# A minibinder for a lysine-rich site on protein-glutamate methylesterase

A surface rich in lysine poses a chemical problem: each side chain ends in a charge that favors water or an acidic partner, but its stalk is hydrocarbon that can be buried. This site on protein-glutamate methylesterase from Pseudopedobacter sp. mixes such lysines with an aspartate, small hydrophobic patches and exposed loop backbone. All structures and changes in binding described here were predicted, not measured.

Target sequence: MGKNKINPVVEILIIGGSAGSFKVLLQILTKIKLDINFAVLVVLHRKHNSNTSIVDLFSSKTAIPVYECEDKDNLLPGNIYFVPPDYHLLIEKDRTICLDYSEKENYSRPAIDITFKSASDVYREKTAAVLLSGANKDGADGLKYIFEHYGTTIVQDPNEAEISTMPNEALKIFEPDYVLGSKEIIKLINSF

Starting binder, a 63-residue minibinder: MSTLRERIEEARRAYRSGEMTKEAALDYALAETVKALGGDMDPEERANQRAAISRFFDREDLQ

Backbone model:
Amino acid sequence: MGKNKINPVVEILIIGGSAGSFKVLLQILTKIKLDINFAVLVVLHRKHNSNTSIVDLFSSKTAIPVYECEDKDNLLPGNIYFVPPDYHLLIEKDRTICLDYSEKENYSRPAIDITFKSASDVYREKTAAVLLSGANKDGADGLKYIFEHYGTTIVQDPNEAEISTMPNEALKIFEPDYVLGSKEIIKLINSF
Amino acid sequence: MSTLRERIEEARRAYRSGEMTKEAALDYALAETVKALGGDMDPEERANQRAAISRFFDREDLQ
Repeated sequence: MGKNKINPVVEILIIGGSAGSFKVLLQILTKIKLDINFAVLVVLHRKHNSNTSIVDLFSSKTAIPVYECEDKDNLLPGNIYFVPPDYHLLIEKDRTICLDYSEKENYSRPAIDITFKSASDVYREKTAAVLLSGANKDGADGLKYIFEHYGTTIVQDPNEAEISTMPNEALKIFEPDYVLGSKEIIKLINSF
Repeated sequence: MSTLRERIEEARRAYRSGEMTKEAALDYALAETVKALGGDMDPEERANQRAAISRFFDREDLQ
């Protein structure tokens, strides 16, 4: 006797990453289908530097519209949003963006944990999150929070990650729904 | 310099106006997509993108 299962509808995908994540992030954002019905939000540890054209770079590589977040923007399905450097991103109940210049969390602005938890509080079980390569534990607690609130949790396979600390810190504290290499992450995202 | 999105939208308009057949417009849009990755897209990935572009071409609710 089989059980009826209803897969949750994903309405936001948040991708968190740090050192060594750029190549995989590029593969994901260029190979997901251009007709997605969810918003994509990217939280990338990056320094505020003279090369500020991350939107131009990714706009040349994907047909999905790419934006750098501004305060009070709406998170609309079918778009990719990058959290700007030097701000934390919080999501309001009406799914608008709040950029916060307050004190650093986990030594970074943006902090992945802050945005993961905020998205979970608004999107609940309709949250999906991916944690990629990085050299610290930021994102691990936030990913566990998403898991505890019935969101979909994905950790890049530590054997694939250029710097496995970030994925491994998540695996130390809970068992995510998926531990996948980049090709299988892309297939999973394209199934949402 | 135009974005990948703009080039795919141009192909869609050419198809919907009758200037290009659907297959020709899809071939162009897919080639532009594959070129954006320097050719790093295997046959399954190409088929997935072609299907997504085909659905995009037929959408009537675009703003």

Each variant was made from, and compared with, the best design up to that point, called the working design.

## The helix ends and the acidic edge

With L4->N + I8->T + E45->D introduced into the binder, binding was predicted to weaken. In the starting design, binder L4 lay against target T62 and A63, I8 grazed L34 and A63, and E45 formed a salt bridge with K31. The variant could not be placed reliably. Making the first helix more polar or shortening the acid could each have been responsible.

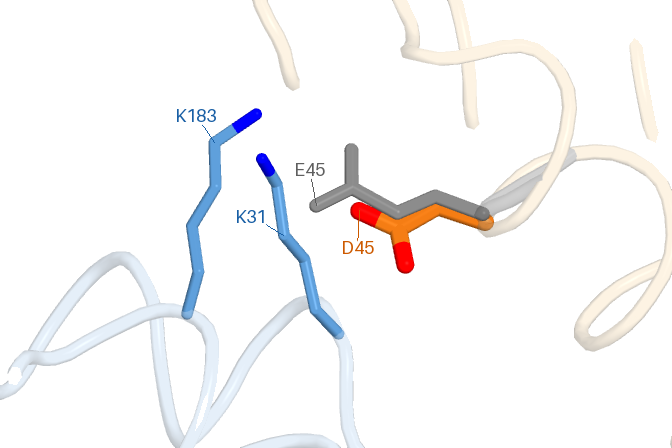
Binder E45->D near target K31 and K183, overlaid on the earlier pose, with the old side chain gray, the new one orange and target residues blue. Only one of the repeated predictions is pictured each time, with dashes for its possible hydrogen bonds; a bond that most other predictions lack is treated as absent in the text.

For A36->N + E44->F + E45->S, the predicted binding outlook was negative. Binder A36 had rested on target K61, while E44 and E45 paired with K187 and K31. No dependable pose emerged. Losing the acids plausibly hurt, though crowding at position 36 could also have contributed.

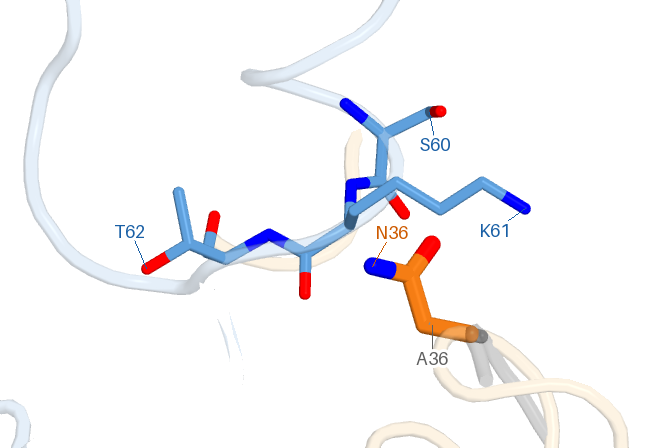
Binder A36->N near target S60, K61 and T62, overlaid on the earlier pose.

## The third helix and the K31–D35 stretch

The thing to know about N48->V is that it greatly strengthened the predicted interaction. Binder N48 had no persistent partner, whereas valine nestled against target K33 and N190. A compact nonpolar group probably suited the lysine's stalk, outweighing the loss of a hydrogen bond from binder D40 to target Q27. This variant became the working design.

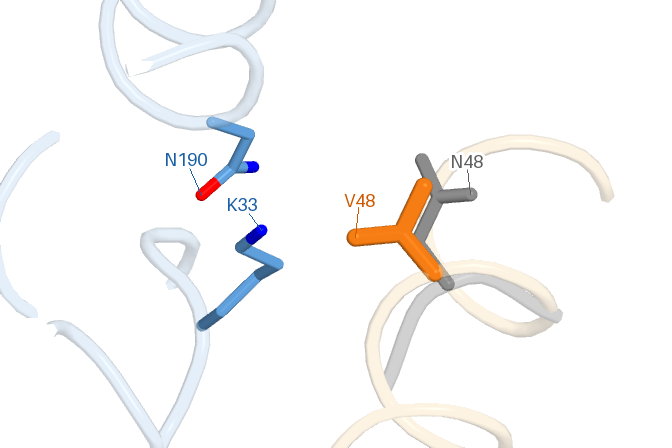
Binder N48->V with target K33 and N190.

When L37->I + Q49->H was introduced, modelled binding improved. Binder I37 covered target T30 and K31 as leucine had. Q49 had hydrogen-bonded to the backbone of target K31 and I32; histidine kept the K31 bond and also leaned against that residue. The added packing may have helped, but neither change was tested alone. Both were carried forward.

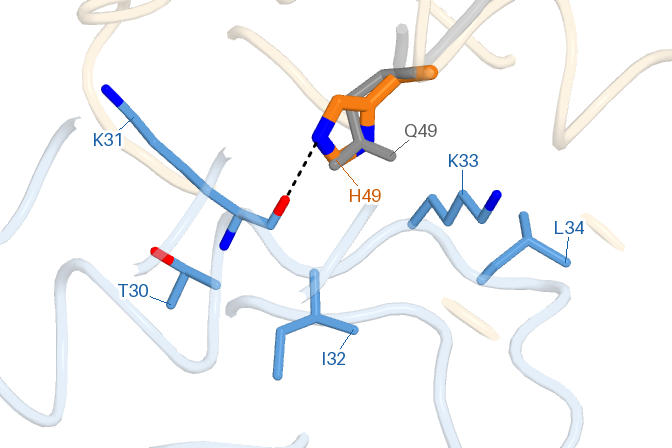
Binder Q49->H beside target residues T30 to L34.

The computed outlook for A52->H was strongly negative. Binder A52 sat against target K33 and D35, and with histidine there the complex could not be modelled with confidence. Since this was the only change, the likely reading is that the space accommodated a methyl group but not a ring.

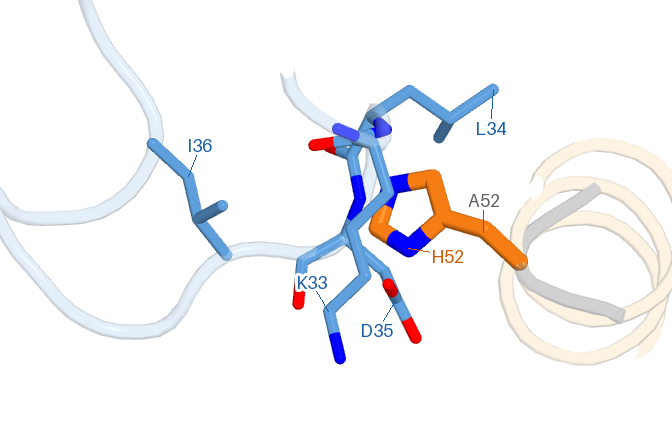
Binder A52->H near target K33, L34, D35 and I36, overlaid on the earlier pose.

## The L34 patch and the K61–P65 stretch

R5->K + F56->M weakened the predicted interaction. Lysine kept binder R5's packing on target A63 and P65 but lost its hydrogen bond to the A63 backbone. M56 still met target L34, as phenylalanine had, yet binder I8 and I53 both lost touch with it. The missing bond or a looser hydrophobic cluster could explain the decline.

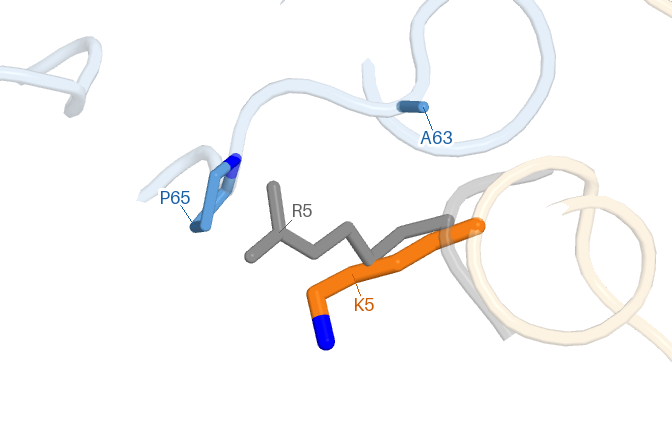
Binder R5->K with target A63 and P65.

With I8->V + D42->E + A52->P, binding was expected to weaken sharply. Binder I8 had contacted target L34, D42 had paired with K183, and A52 had fitted against K33 and D35. The variant had no trustworthy pose. Proline is the natural suspect because it disrupts helical hydrogen bonding, although it was not isolated.

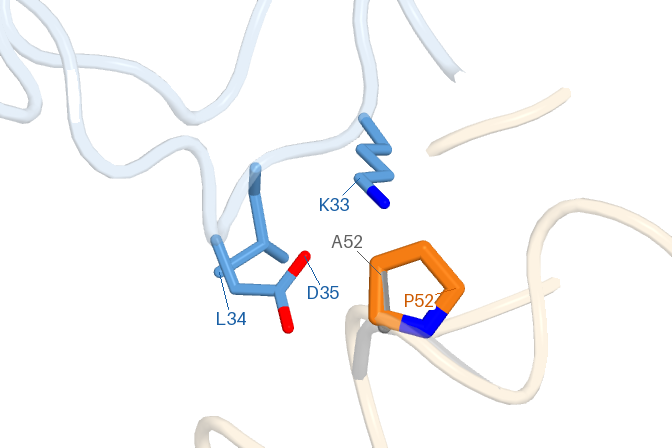
Binder A52->P near target K33, L34 and D35, overlaid on the earlier pose.

For L4->V + A36->S + R55->E, the predicted outlook was very poor. The shorter binder V4 kept target A63 but lost T62, while S36 stayed against K61 and hydrogen-bonded to its backbone. Reversing the charge at 55 removed an unfavorable approach to target K33, but also the salt bridge to D35.

Binder R59 took over that bridge and H49 gained contact with K33. However, R5 left target P65, and I8 and I53 left L34. The accumulated loss of packing may have outweighed the gains.

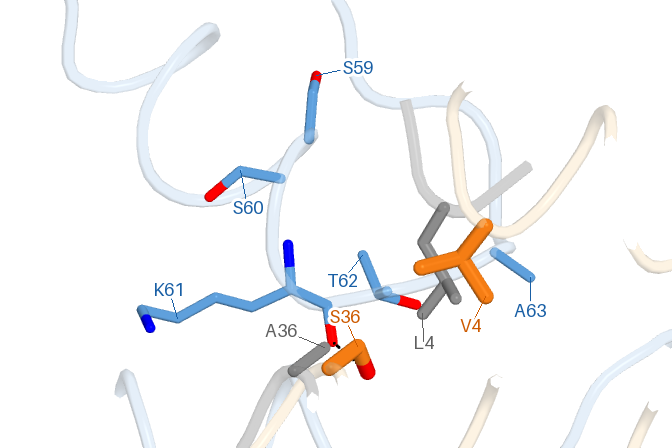
Binder L4->V + A36->S beside target residues S59 to A63.

The main point about V48->I + F56->M is that it weakened modelled binding. Binder I48 retained valine's partners, target K33 and N190. M56 remained on target L34, but I8 and I53 again lost contact there. That repetition suggests the phenylalanine ring helped organize the cluster, though a cost from the larger residue at 48 cannot be excluded.

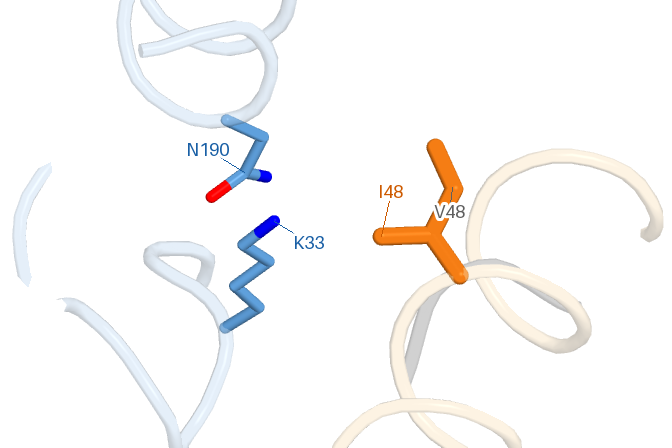
Binder V48->I with target K33 and N190.

## Around K31, T62 and A63

When H49->A was introduced, predicted binding stayed about the same. Alanine gave up histidine's hydrogen bond and packing with target K31, and binder I37 also lost that lysine. Meanwhile, binder E45 gained a salt bridge to target K183, perhaps compensating. Histidine therefore appeared dispensable, but it stayed in the working design.

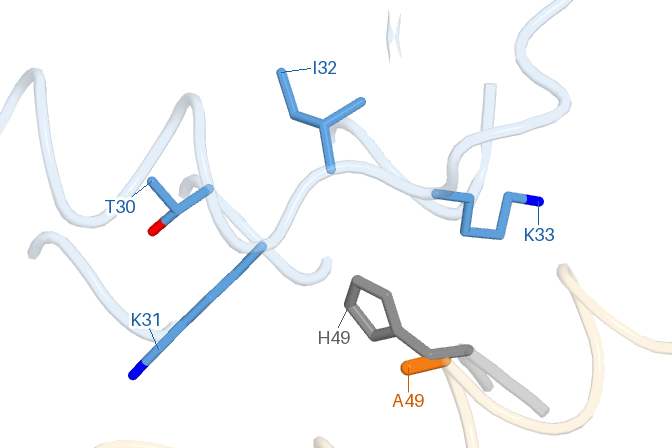
Binder H49->A beside target T30, K31, I32 and K33.

The computed outlook for L4->A + E45->N was markedly negative. The changes removed most of the binder side chain covering target T62 and A63, along with the charge that paired with K31. The model found no convincing arrangement, and either loss could have been the cause.

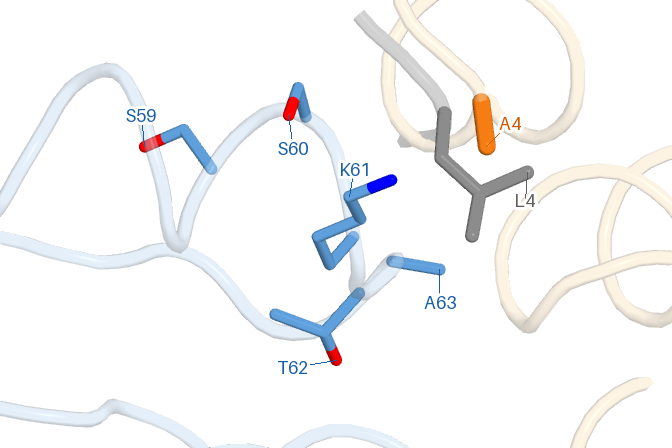
Binder L4->A near target residues S59 to A63, overlaid on the earlier pose.

L4->I left the predicted interaction essentially unchanged. Isoleucine reached both target T62 and A63, as leucine had, suggesting that equal hydrophobic bulk was enough. Elsewhere, binder R55 added packing on target D35 and I53 lost L34. Leucine was retained.

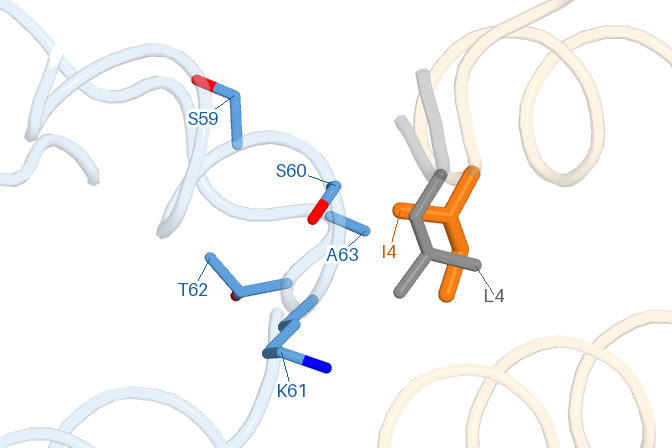
Binder L4->I beside target residues S59 to A63.

With T3->H in the binder, binding was expected to remain similar. Both side chains only brushed target S59, so this loop position probably contributed little. Binder I8 lost contact with target L34 at no evident cost. The change was not carried forward.

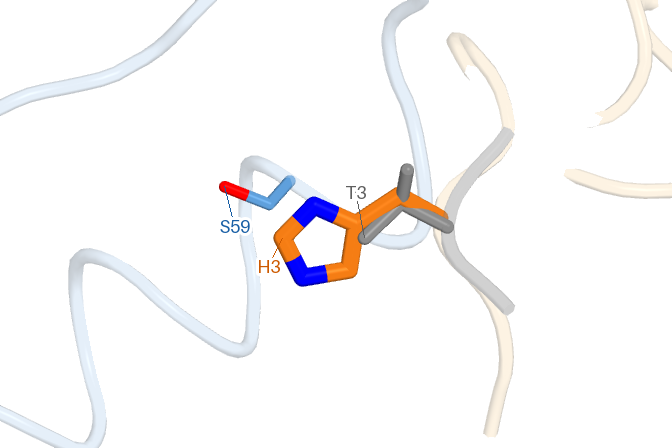
Binder T3->H with target S59.

For L4->R + A52->Y, the predicted outlook was strongly unfavorable. A charged group replaced the binder leucine on target T62 and A63, and a large ring replaced the alanine against K33 and D35. No reliable complex was obtained. The result agreed with the crowding inferred for histidine at 52, although arginine may have added to the damage.

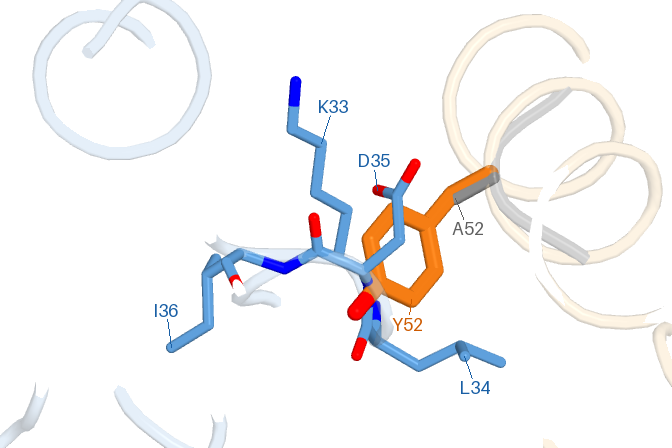
Binder A52->Y near target K33, L34, D35 and I36, overlaid on the earlier pose.

The thing to know about I8->V + I37->A + P43->E is that it greatly strengthened the predicted interaction. Binder position 8 went from resting on target L34 to skimming L34 and A63. Position 37 went from covering T30 and K31 to only grazing T30, and neither residue at 43 had a lasting partner.

These contacts do not explain the gain. Smaller side chains may have let the binder settle better, or the added acid may have suited the positive surface, but no single change can be credited. All were kept.

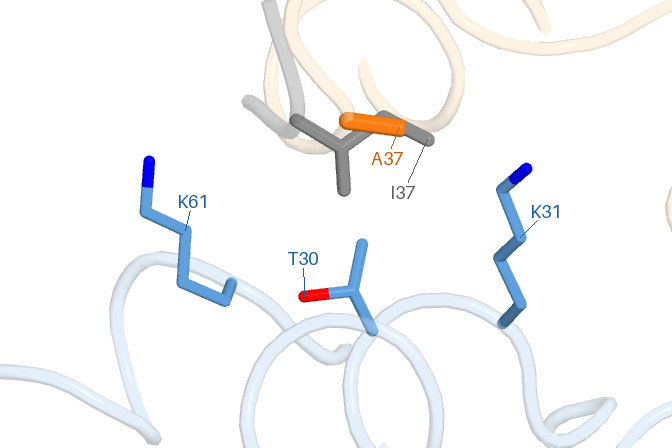
Binder I37->A with target T30, K31 and K61.

## The whole interface

That last variant was the best overall, with a confidently modelled interface and far better predicted binding than the start. Relative to the starting binder, it carried I8->V + L37->A + P43->E + N48->V + Q49->H.

Final binder: MSTLRERVEEARRAYRSGEMTKEAALDYALAETVKAAGGDMDEEERAVHRAAISRFFDREDLQ

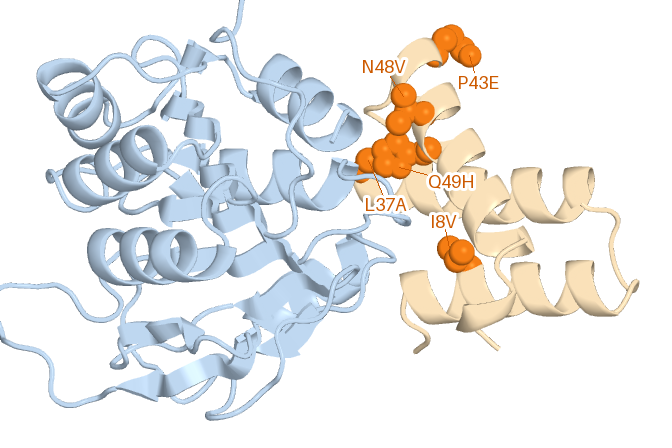
The final complex, with the target pale blue, the binder pale orange and side chains that differ from the start as orange spheres.

The predictions favored compact packing on the binder's third helix: valine at 48 against target K33 and N190, the clearest single gain, and alanine at 52 against K33 and D35. They also favored leucine or isoleucine at binder position 4 over target T62 and A63. On evidence from combined changes, they supported keeping F56 on target L34, R5 at the A63 backbone and a small residue at 36 beside K61.

The favored design met the target's charges with binder D40 and E45 at K31, D42 at K183, E44 at K187 and R55 at D35, while M41 and H49 lay along K31. Binder positions 3 and 49 tolerated the substitutions tried, and the best design had smaller residues at 8 and 37.

The predictions argued most clearly against bulk at binder position 52. Proline there, methionine at 56, a smaller or polar residue at 4, and replacement of E45 or R55 also warrant caution, although each was tested only alongside other changes.